Fitting a Helical Minibinder to a DUF306 Protein

A binding site made largely of loops poses a mixed chemical problem. Its exposed nonpolar side chains need to be covered, while its backbone groups and charged side chains need new partners if they are to give up contact with water. The target here, a DUF306 domain-containing protein from Chitinophaga, presented such a surface of loops and neighbouring strands to a 64-residue minibinder, which met it with two helices.

Target sequence: MFIRLTALAMVLLANTCNQKAVKQDIASIQSKRWALTTMNGAKQEKSPIWMEFDPATHRFNGNGGCNKVSGEYQLEGSEITFGKVISTRMACIDPQGNERESAFLRMLSDRTYTVKFEDQLLQFRDSGRVAMSFTGFKKVASAK

Starting binder sequence: DKAEIYAEKIAILEEMKSRAMRRLNYYRRNGGGSPEEIRRLEREIKRVQKLWYYYFDELLKEQQ

A model of the two together, with the target as the first chain:
């Protein structure tokens, strides 16, 4: 009658395999630069917005289009949580840039997302919806 | 390696944009820039951004 409850112990073994996949996903997130591809369902064609995640400091850095941005993040399991976002305070050349940057910062500060990986796309999901997606590429070396 | 070259180009362009943006915002804050210099900076930023997209697209192609 309760043999199916011992099958829940087999779910714990599946959780071990899931933990390995999650650890690989975390390492992948922290090894690349992530360029914003969609935000709230809208394509971000030719957007200069990007993020990188430093595992040593638990801080991210990036660009909101016009300004450098940074803050704390926690990546545990399949969830990412952002602390307060800090940015420089330069006005963009165009009004669309200002609006896009402001929206991006609001979607990060003090927010938690479910992380999903599909091919080279990194997705931050809120309640099952894709809030933001990113395309990954090789981290860019700093100019000397 | 093409991907490394493109990544280096992107880094240079990001620094060029950052420098131009800082100078433009200094003038906006404090005055002192001629209209010609301000327009030159705006054109430079736009040109650099277009090149950034070009190398970004090329880098994505090399990493597929």
């Amino acid at each position: 009658m309760f043999i199916r409850l011992t099958a829940l112990a087999m779910v714990l073994l599946a959780n071990t395999c899931n933990q390995k996949a999650v650890k690989q996903d975390i390492a992948s997130i922290q090894s690349k630069r992530w360029a914003l591809t969609t935000m709230n369902g809208a394509k971000q064609e030719k957007s200069p917005i990007w993020m990188e995640f430093d595992p040593a400091t638990h801080r991210f850095n990036g660009n909101g289009g016009c300004n450098k941005v940074s803050g704390e993040y926690q990546l545990e399991g399949s969830e990412i949580t952002f602390g307060k976002v800090i940015s420089t305070r330069m006005a963009c050349i165009d009004p669309q840039g200002n609006e896009r940057e402001s929206a991006f910062l609001r979607m990060l500060s003090d927010r938690t997302y479910t992380v999903k990986f599909e091919d080279q796309l990194l997705q931050f999901r809120d309640s099952g919806r894709v809030a933001m997606s990113f395309t990954g590429f090789k981290k860019v070396a700093s100019a000397k | 390696d093409k991907a490394e070259i493109y990544a280096e180009k992107i880094a240079i362009l990001e620094e060029m944009k950052s420098r131009a943006m800082r100078r433009l915002n200094y003038y906006r804050r404090n005055g002192g820039g001629s209209p010609e210099e301000i327009r030159r900076l705006e054109r430079e930023i736009k040109r650099v951004q277009k090149l950034w997209y070009y190398y970004f697209d090329e880098l994505l192609k090399e990493q597929q």

All structures and outcomes described here were computed, and none was tested by experiment. At each step a script made one or more replacements in the current lead, meaning the best binder so far, and the variant was compared with that lead.

Step 1 was Lys46Arg, in the binder's second helix, where the lysine lay against target Ile93. The variant came out ahead in the prediction and became the current lead. Arginine rested on the same isoleucine. Both side chains offer a hydrocarbon stem with a positive tip, and the contacts did not explain the gain.

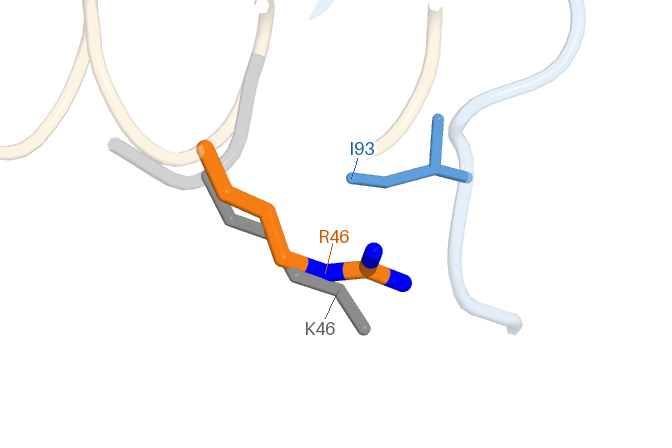
Lys46Arg beside target Ile93, with the old side chain in gray, the new one in orange and the target's residues in blue. Dashes in these pictures mark polar contacts in a single prediction; some don't hold up in repeat predictions, and the text doesn't count them.

Step 2, Met21Arg, changed a residue of the first helix that sat against target Met90. It ranked far worse and was discarded. The variant could not be placed on the target with confidence. A likely reason was that a charged group had been put where nonpolar side chains met, a costly place to strip it of water.

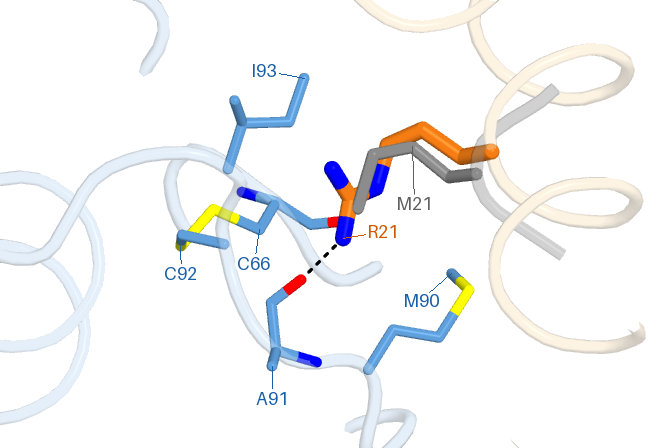
Met21Arg with target Cys66 and the loop from Met90 to Ile93.

Step 3 combined Asn25Thr/Trp52Tyr/Gln63Tyr. In the current lead, Asn25 touched target Met90, Trp52 covered target Pro48, and Gln63 lay against target Phe137 and Lys138, hydrogen bonding to the latter's backbone. The combination fell far behind in the prediction and was dropped. No reliable bound arrangement emerged, and because separate parts of the interface had changed together, no single replacement could be blamed.

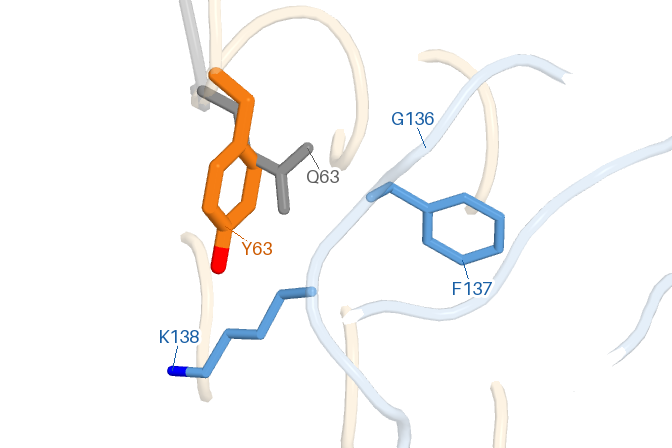
Gln63Tyr, laid onto the earlier design's pose, with target Gly136, Phe137 and Lys138.

In step 4, Ile10Ala shortened a side chain of the first helix that rested on target Val140. The result ranked far worse, so isoleucine stayed. The model gave no dependable complex. Alanine's methyl group probably could not reach across to the valine, leaving a gap in the nonpolar packing.

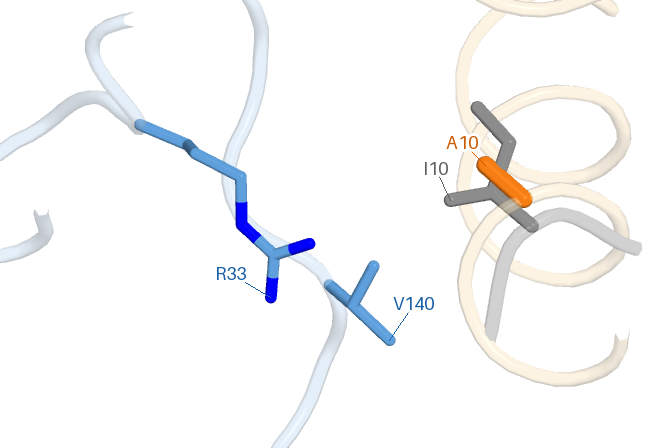
Ile10Ala near target Arg33 and Val140.

Step 5, Tyr53Phe, removed a hydroxyl group from the second helix. The tyrosine had lain along target Lys46 and Ser47 and hydrogen bonded to the backbone of that lysine. This variant ranked better and was carried forward. Phenylalanine lost the hydrogen bond but kept the packing and extended it to target Pro48. The ring's fit against the loop apparently mattered more than the bond, which water could also supply.

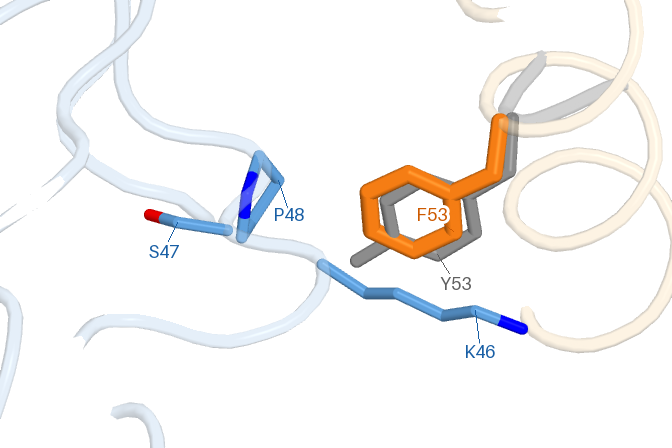
Tyr53Phe against target Lys46, Ser47 and Pro48.

Step 6 made Met21Ile, again replacing the methionine that touched target Met90. The prediction put the variant far behind, and it was set aside. Its position on the target was uncertain. Since isoleucine is also nonpolar, hydrophobicity alone seemed insufficient here, and branching next to the backbone may have given the side chain an unsuitable shape.

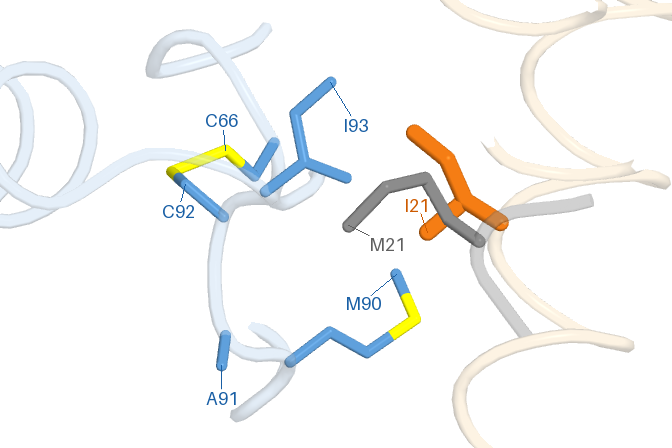
Met21Ile with target Cys66, Met90, Ala91, Cys92 and Ile93.

Step 7 was Glu14Asp, in the first helix, where glutamate formed a salt bridge with target Arg33 and leaned on target Trp50. It ranked far worse and was not kept. Aspartate nevertheless retained both contacts. Farther away, binder Leu60 lost its packing with target Phe137, and binder Gln63 lost its packing with target Lys138 while gaining a hydrogen bond to the backbone of target Gly136. The shorter acid may have preserved its salt bridge only by shifting the binder.

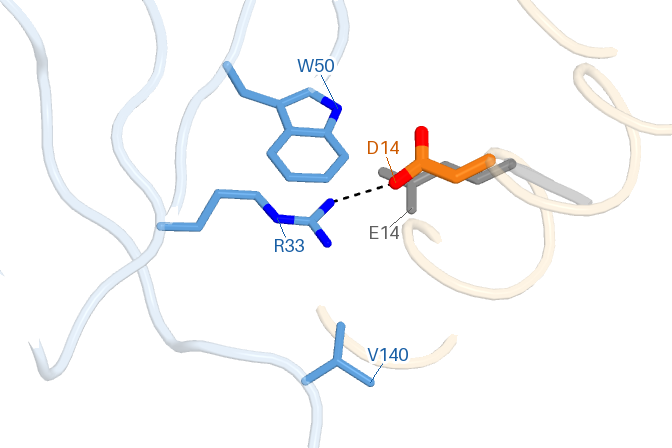
Glu14Asp among target Arg33, Trp50 and Val140.

In step 8, Arg28Lys replaced a residue of the first helix that hydrogen bonded to the backbone of target Ala91. The two designs came out about level, and the current lead stood. Lysine lacked that bond and only grazed target Cys92, suggesting that the bond had contributed little.

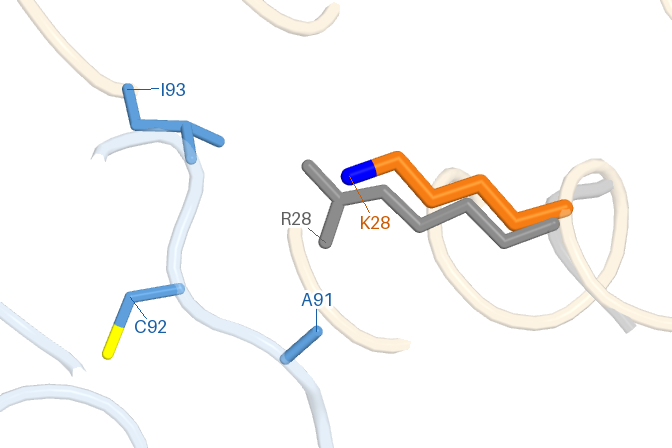
Arg28Lys beside target Ala91, Cys92 and Ile93.

Step 9, Leu59Phe, enlarged a side chain of the second helix that lay against target Phe137. This design came out far behind in the prediction, and leucine was retained. The new ring touched both Phe137 and Lys138 of the target, so broader contact was no guarantee of a better rank. The contacts left the loss unexplained, although a rigid ring may have been harder to accommodate.

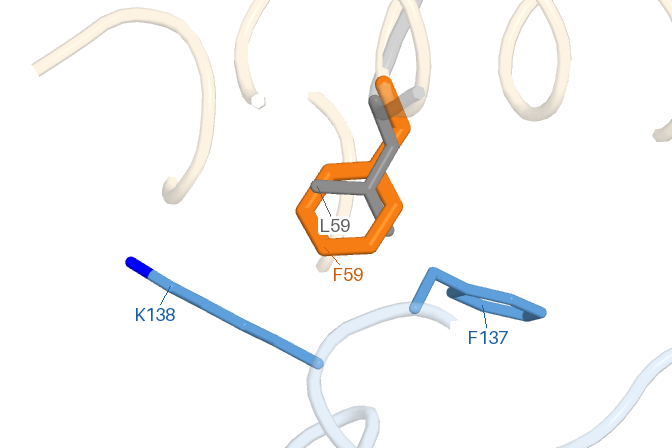
Leu59Phe with target Phe137 and Lys138.

Step 10, Glu14Arg, reversed the charge of the residue that paired with target Arg33 and touched target Trp50. The variant ranked far worse and was rejected. No trustworthy placement was found for it. Repulsion between the arginines was a plausible cause, and together with the aspartate result it implied that both charge and length mattered at binder position 14.

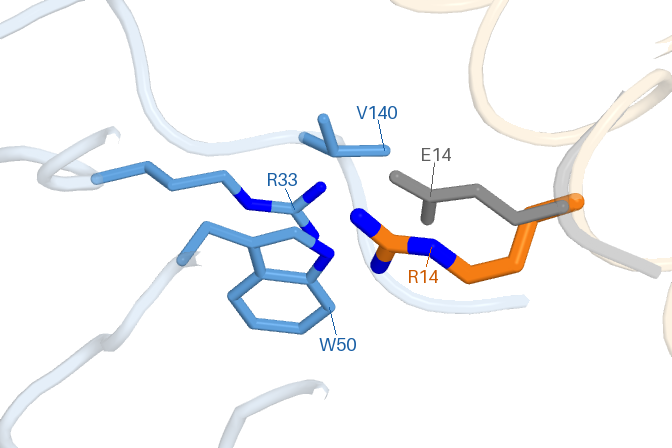
Glu14Arg, laid onto the earlier design's pose, with target Arg33, Trp50 and Val140.

Step 11 introduced Arg46Ile where the binder's arginine rested on target Ile93. The ranking was essentially unchanged, and arginine remained in the current lead. Isoleucine packed against the same target residue. A positive charge therefore seemed unnecessary here, and arginine's earlier advantage over lysine may have been a matter of shape.

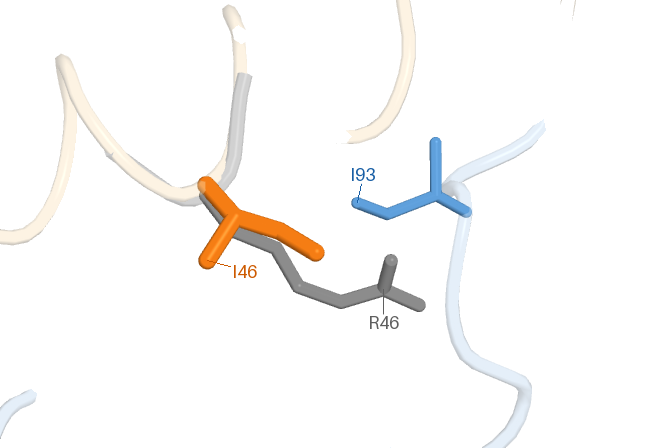
Arg46Ile against target Ile93.

In step 12, Arg28Met put an uncharged chain in place of the arginine bonded to the backbone of target Ala91. The prediction was a near tie, and the replacement was not adopted. Methionine made only glancing contact with Ala91. As with lysine, giving up the hydrogen bond appeared to cost little, and so did giving up the charge.

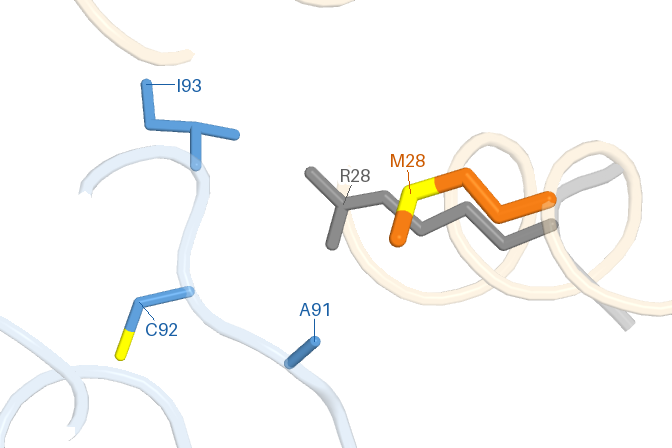
Arg28Met near target Ala91, Cys92 and Ile93.

Step 13 joined Glu14Lys/Phe56Tyr/Gln63Tyr. Binder Glu14 had engaged target Arg33 and Trp50, Phe56 had covered target Ala35 and Phe137, and Gln63 had touched target Phe137 and Lys138, with a hydrogen bond to the lysine's backbone. The set ranked far worse, and none of it was kept. The model did not settle on a credible complex. Charge reversal at position 14 might have sufficed, judging from step 10, but the effects of the tyrosines could not be separated from it.

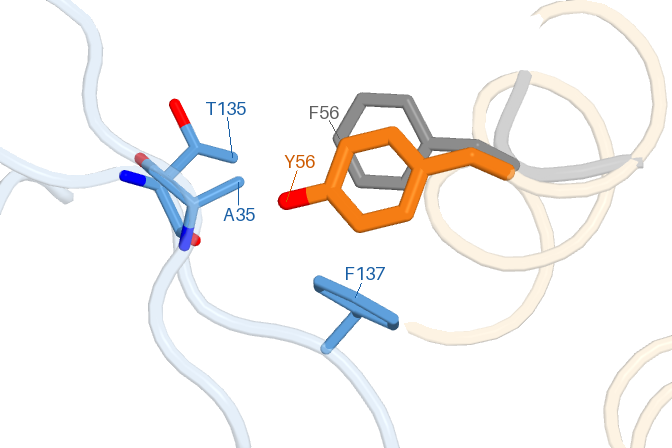
Phe56Tyr, laid onto the earlier design's pose, with target Ala35, Thr135 and Phe137.

Step 14 was Ala11Gly, at a position in the first helix that only brushed target Val140 and Ala141. It came out ahead in the prediction and took over as the current lead. Glycine kept a faint contact with Val140, while binder Leu60 and Gln63 lost their packing with target Phe137 and Lys138, respectively. These changes did not explain the gain, particularly as glycine usually destabilizes a helix. The same packing had disappeared in step 7, so its loss alone was unlikely to account for that earlier setback.

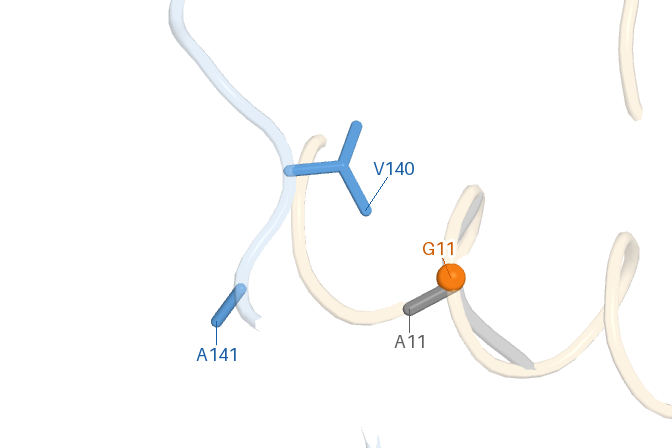
Ala11Gly beside target Val140 and Ala141.

In step 15, Phe56Leu replaced the ring in the second helix that lay over target Ala35 and Phe137. The variant ranked better and was carried forward. Leucine kept only the contact with Phe137, but binder Trp52, a helical turn away, now reached target Trp50. The smaller side chain may have let the helix settle differently against the target's strands.

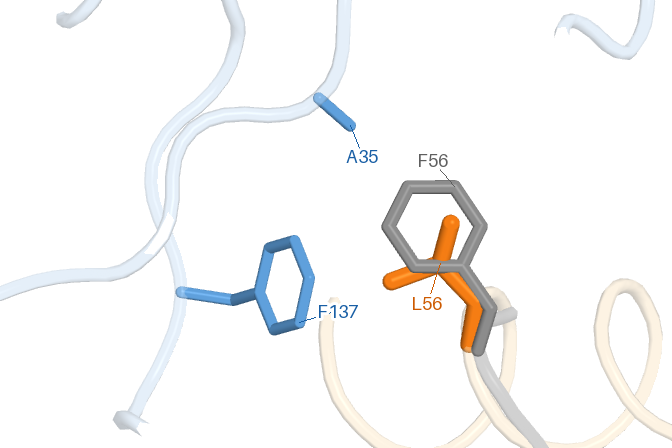
Phe56Leu over target Ala35 and Phe137.

Step 16 combined Glu4Asp/Met21Leu/Gln49Asp. Binder Glu4 had packed against target Lys138 and formed a salt bridge with it, Met21 had rested on target Met90, and Gln49 had scarcely reached target Pro48. The prediction placed this design ahead, and it became the current lead.

Asp4 kept the salt bridge, Leu21 touched target Cys66 as well as Met90, and Asp49 lay against target Pro48. Elsewhere, binder Glu14 gained a hydrogen bond to target Trp50, and binder Arg22 packed against target Met90 and was no longer close to the like charge of target Lys68. Binder Asn25 gained a hydrogen bond to the backbone of target Ala91 as binder Arg28 lost its own. Leucine, which is uncharged and branches farther from the backbone than isoleucine, may have fitted where arginine and isoleucine had not. The gain, however, could be credited only to the three replacements together.

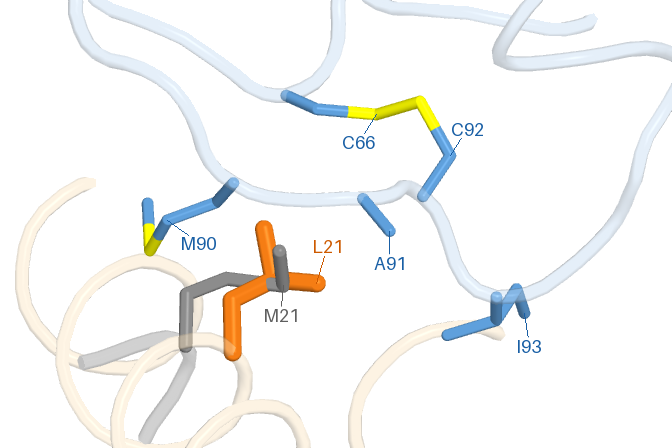
Met21Leu with target Cys66 and the loop from Met90 to Ile93.

Step 17, Lys17Leu, replaced a lysine of the first helix that hydrogen bonded to the backbone of target Gly65. It ranked far worse, and lysine stayed. Leucine found no lasting contact with the target. Binder Ala7 and Asp49 came away from target Lys138 and Pro48, respectively, and binder Arg28 lost a hydrogen bond to the backbone of target Cys92. A new bond from binder Arg29 to the backbone of target Arg89, and renewed packing of binder Leu60 with target Phe137, evidently did not compensate. The lysine's amino group had probably helped hold the whole binder in register.

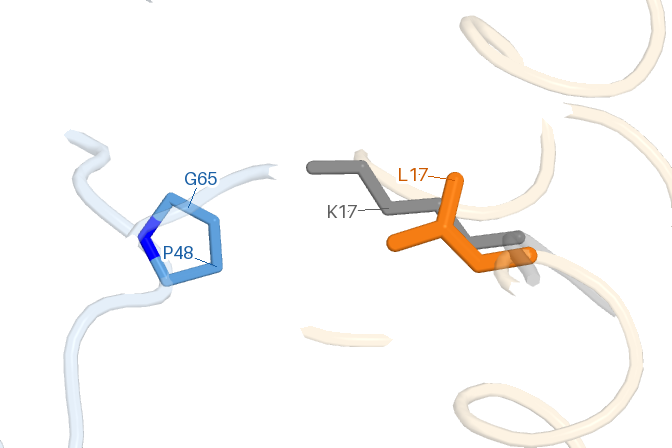
Lys17Leu near target Pro48 and Gly65.

In step 18, Asp49Asn exchanged the acid lying against target Pro48 for its neutral amide. The variant came out behind in the prediction, so aspartate was kept. Asparagine touched the same proline, and the contacts offered no explanation. The negative charge may have been useful at longer range, though no salt bridge was seen.

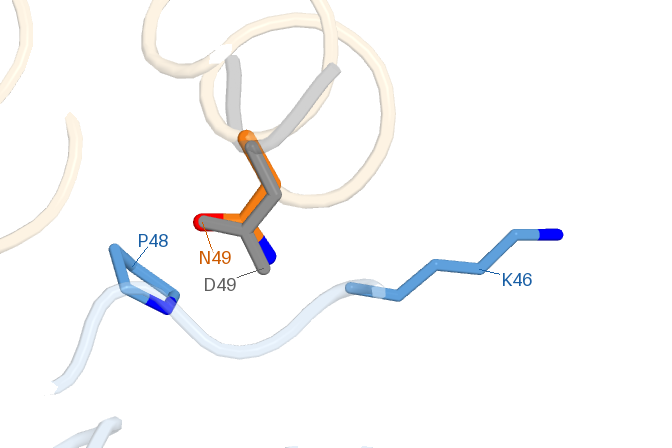
Asp49Asn beside target Lys46 and Pro48.

The best design overall was the one from step 16, carrying Glu4Asp/Ala11Gly/Met21Leu/Lys46Arg/Gln49Asp/Tyr53Phe/Phe56Leu. It ranked far better than the starting binder, and its interface was predicted with confidence.

Final binder sequence: DKADIYAEKIGILEEMKSRALRRLNYYRRNGGGSPEEIRRLEREIRRVDKLWFYYLDELLKEQQ

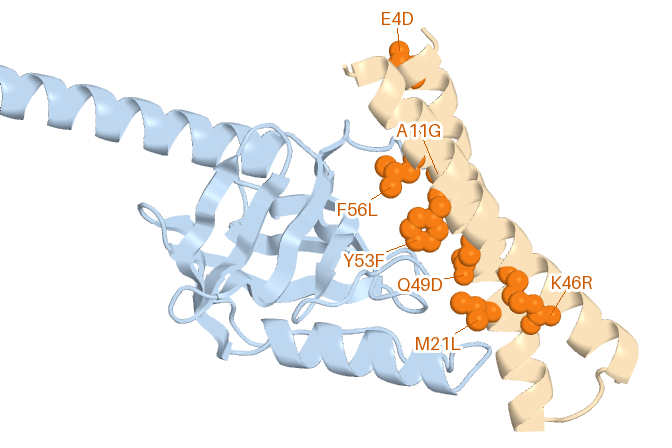
The whole final complex, with the target in pale blue, the binder in pale orange and the side chains that differ from the start as orange spheres.

On the binder's first helix, the predictions favored polar groups with sufficient reach, flanked by well-fitted nonpolar side chains. The polar groups were Glu14, facing target Arg33 and Trp50, and Lys17, bonding to the backbone of target Gly65. The nonpolar ones were Ile10 on target Val140 and leucine or methionine at position 21 on target Met90. Glycine was preferred to alanine at position 11, and an acid at position 4 paired with target Lys138.

On the second helix, the predictions favored phenylalanine at position 53 along the target loop from Lys46 to Pro48, aspartate over asparagine at position 49, and leucine over phenylalanine at positions 56 and 59 beside target Phe137. Binder Asn25, Trp52 and Gln63 also lay in the interface but were never varied alone. Positions 28 and 46, near target Ala91 to Ile93, were more permissive, although arginine ranked above lysine at 46. The changes to avoid, as far as the predictions showed, were shortening or reversing the acid at 14, exchanging the donor at 17 for a nonpolar chain, trimming the side chain at 10, enlarging 59 to a ring, and putting a positive charge or a branch next to the backbone at 21.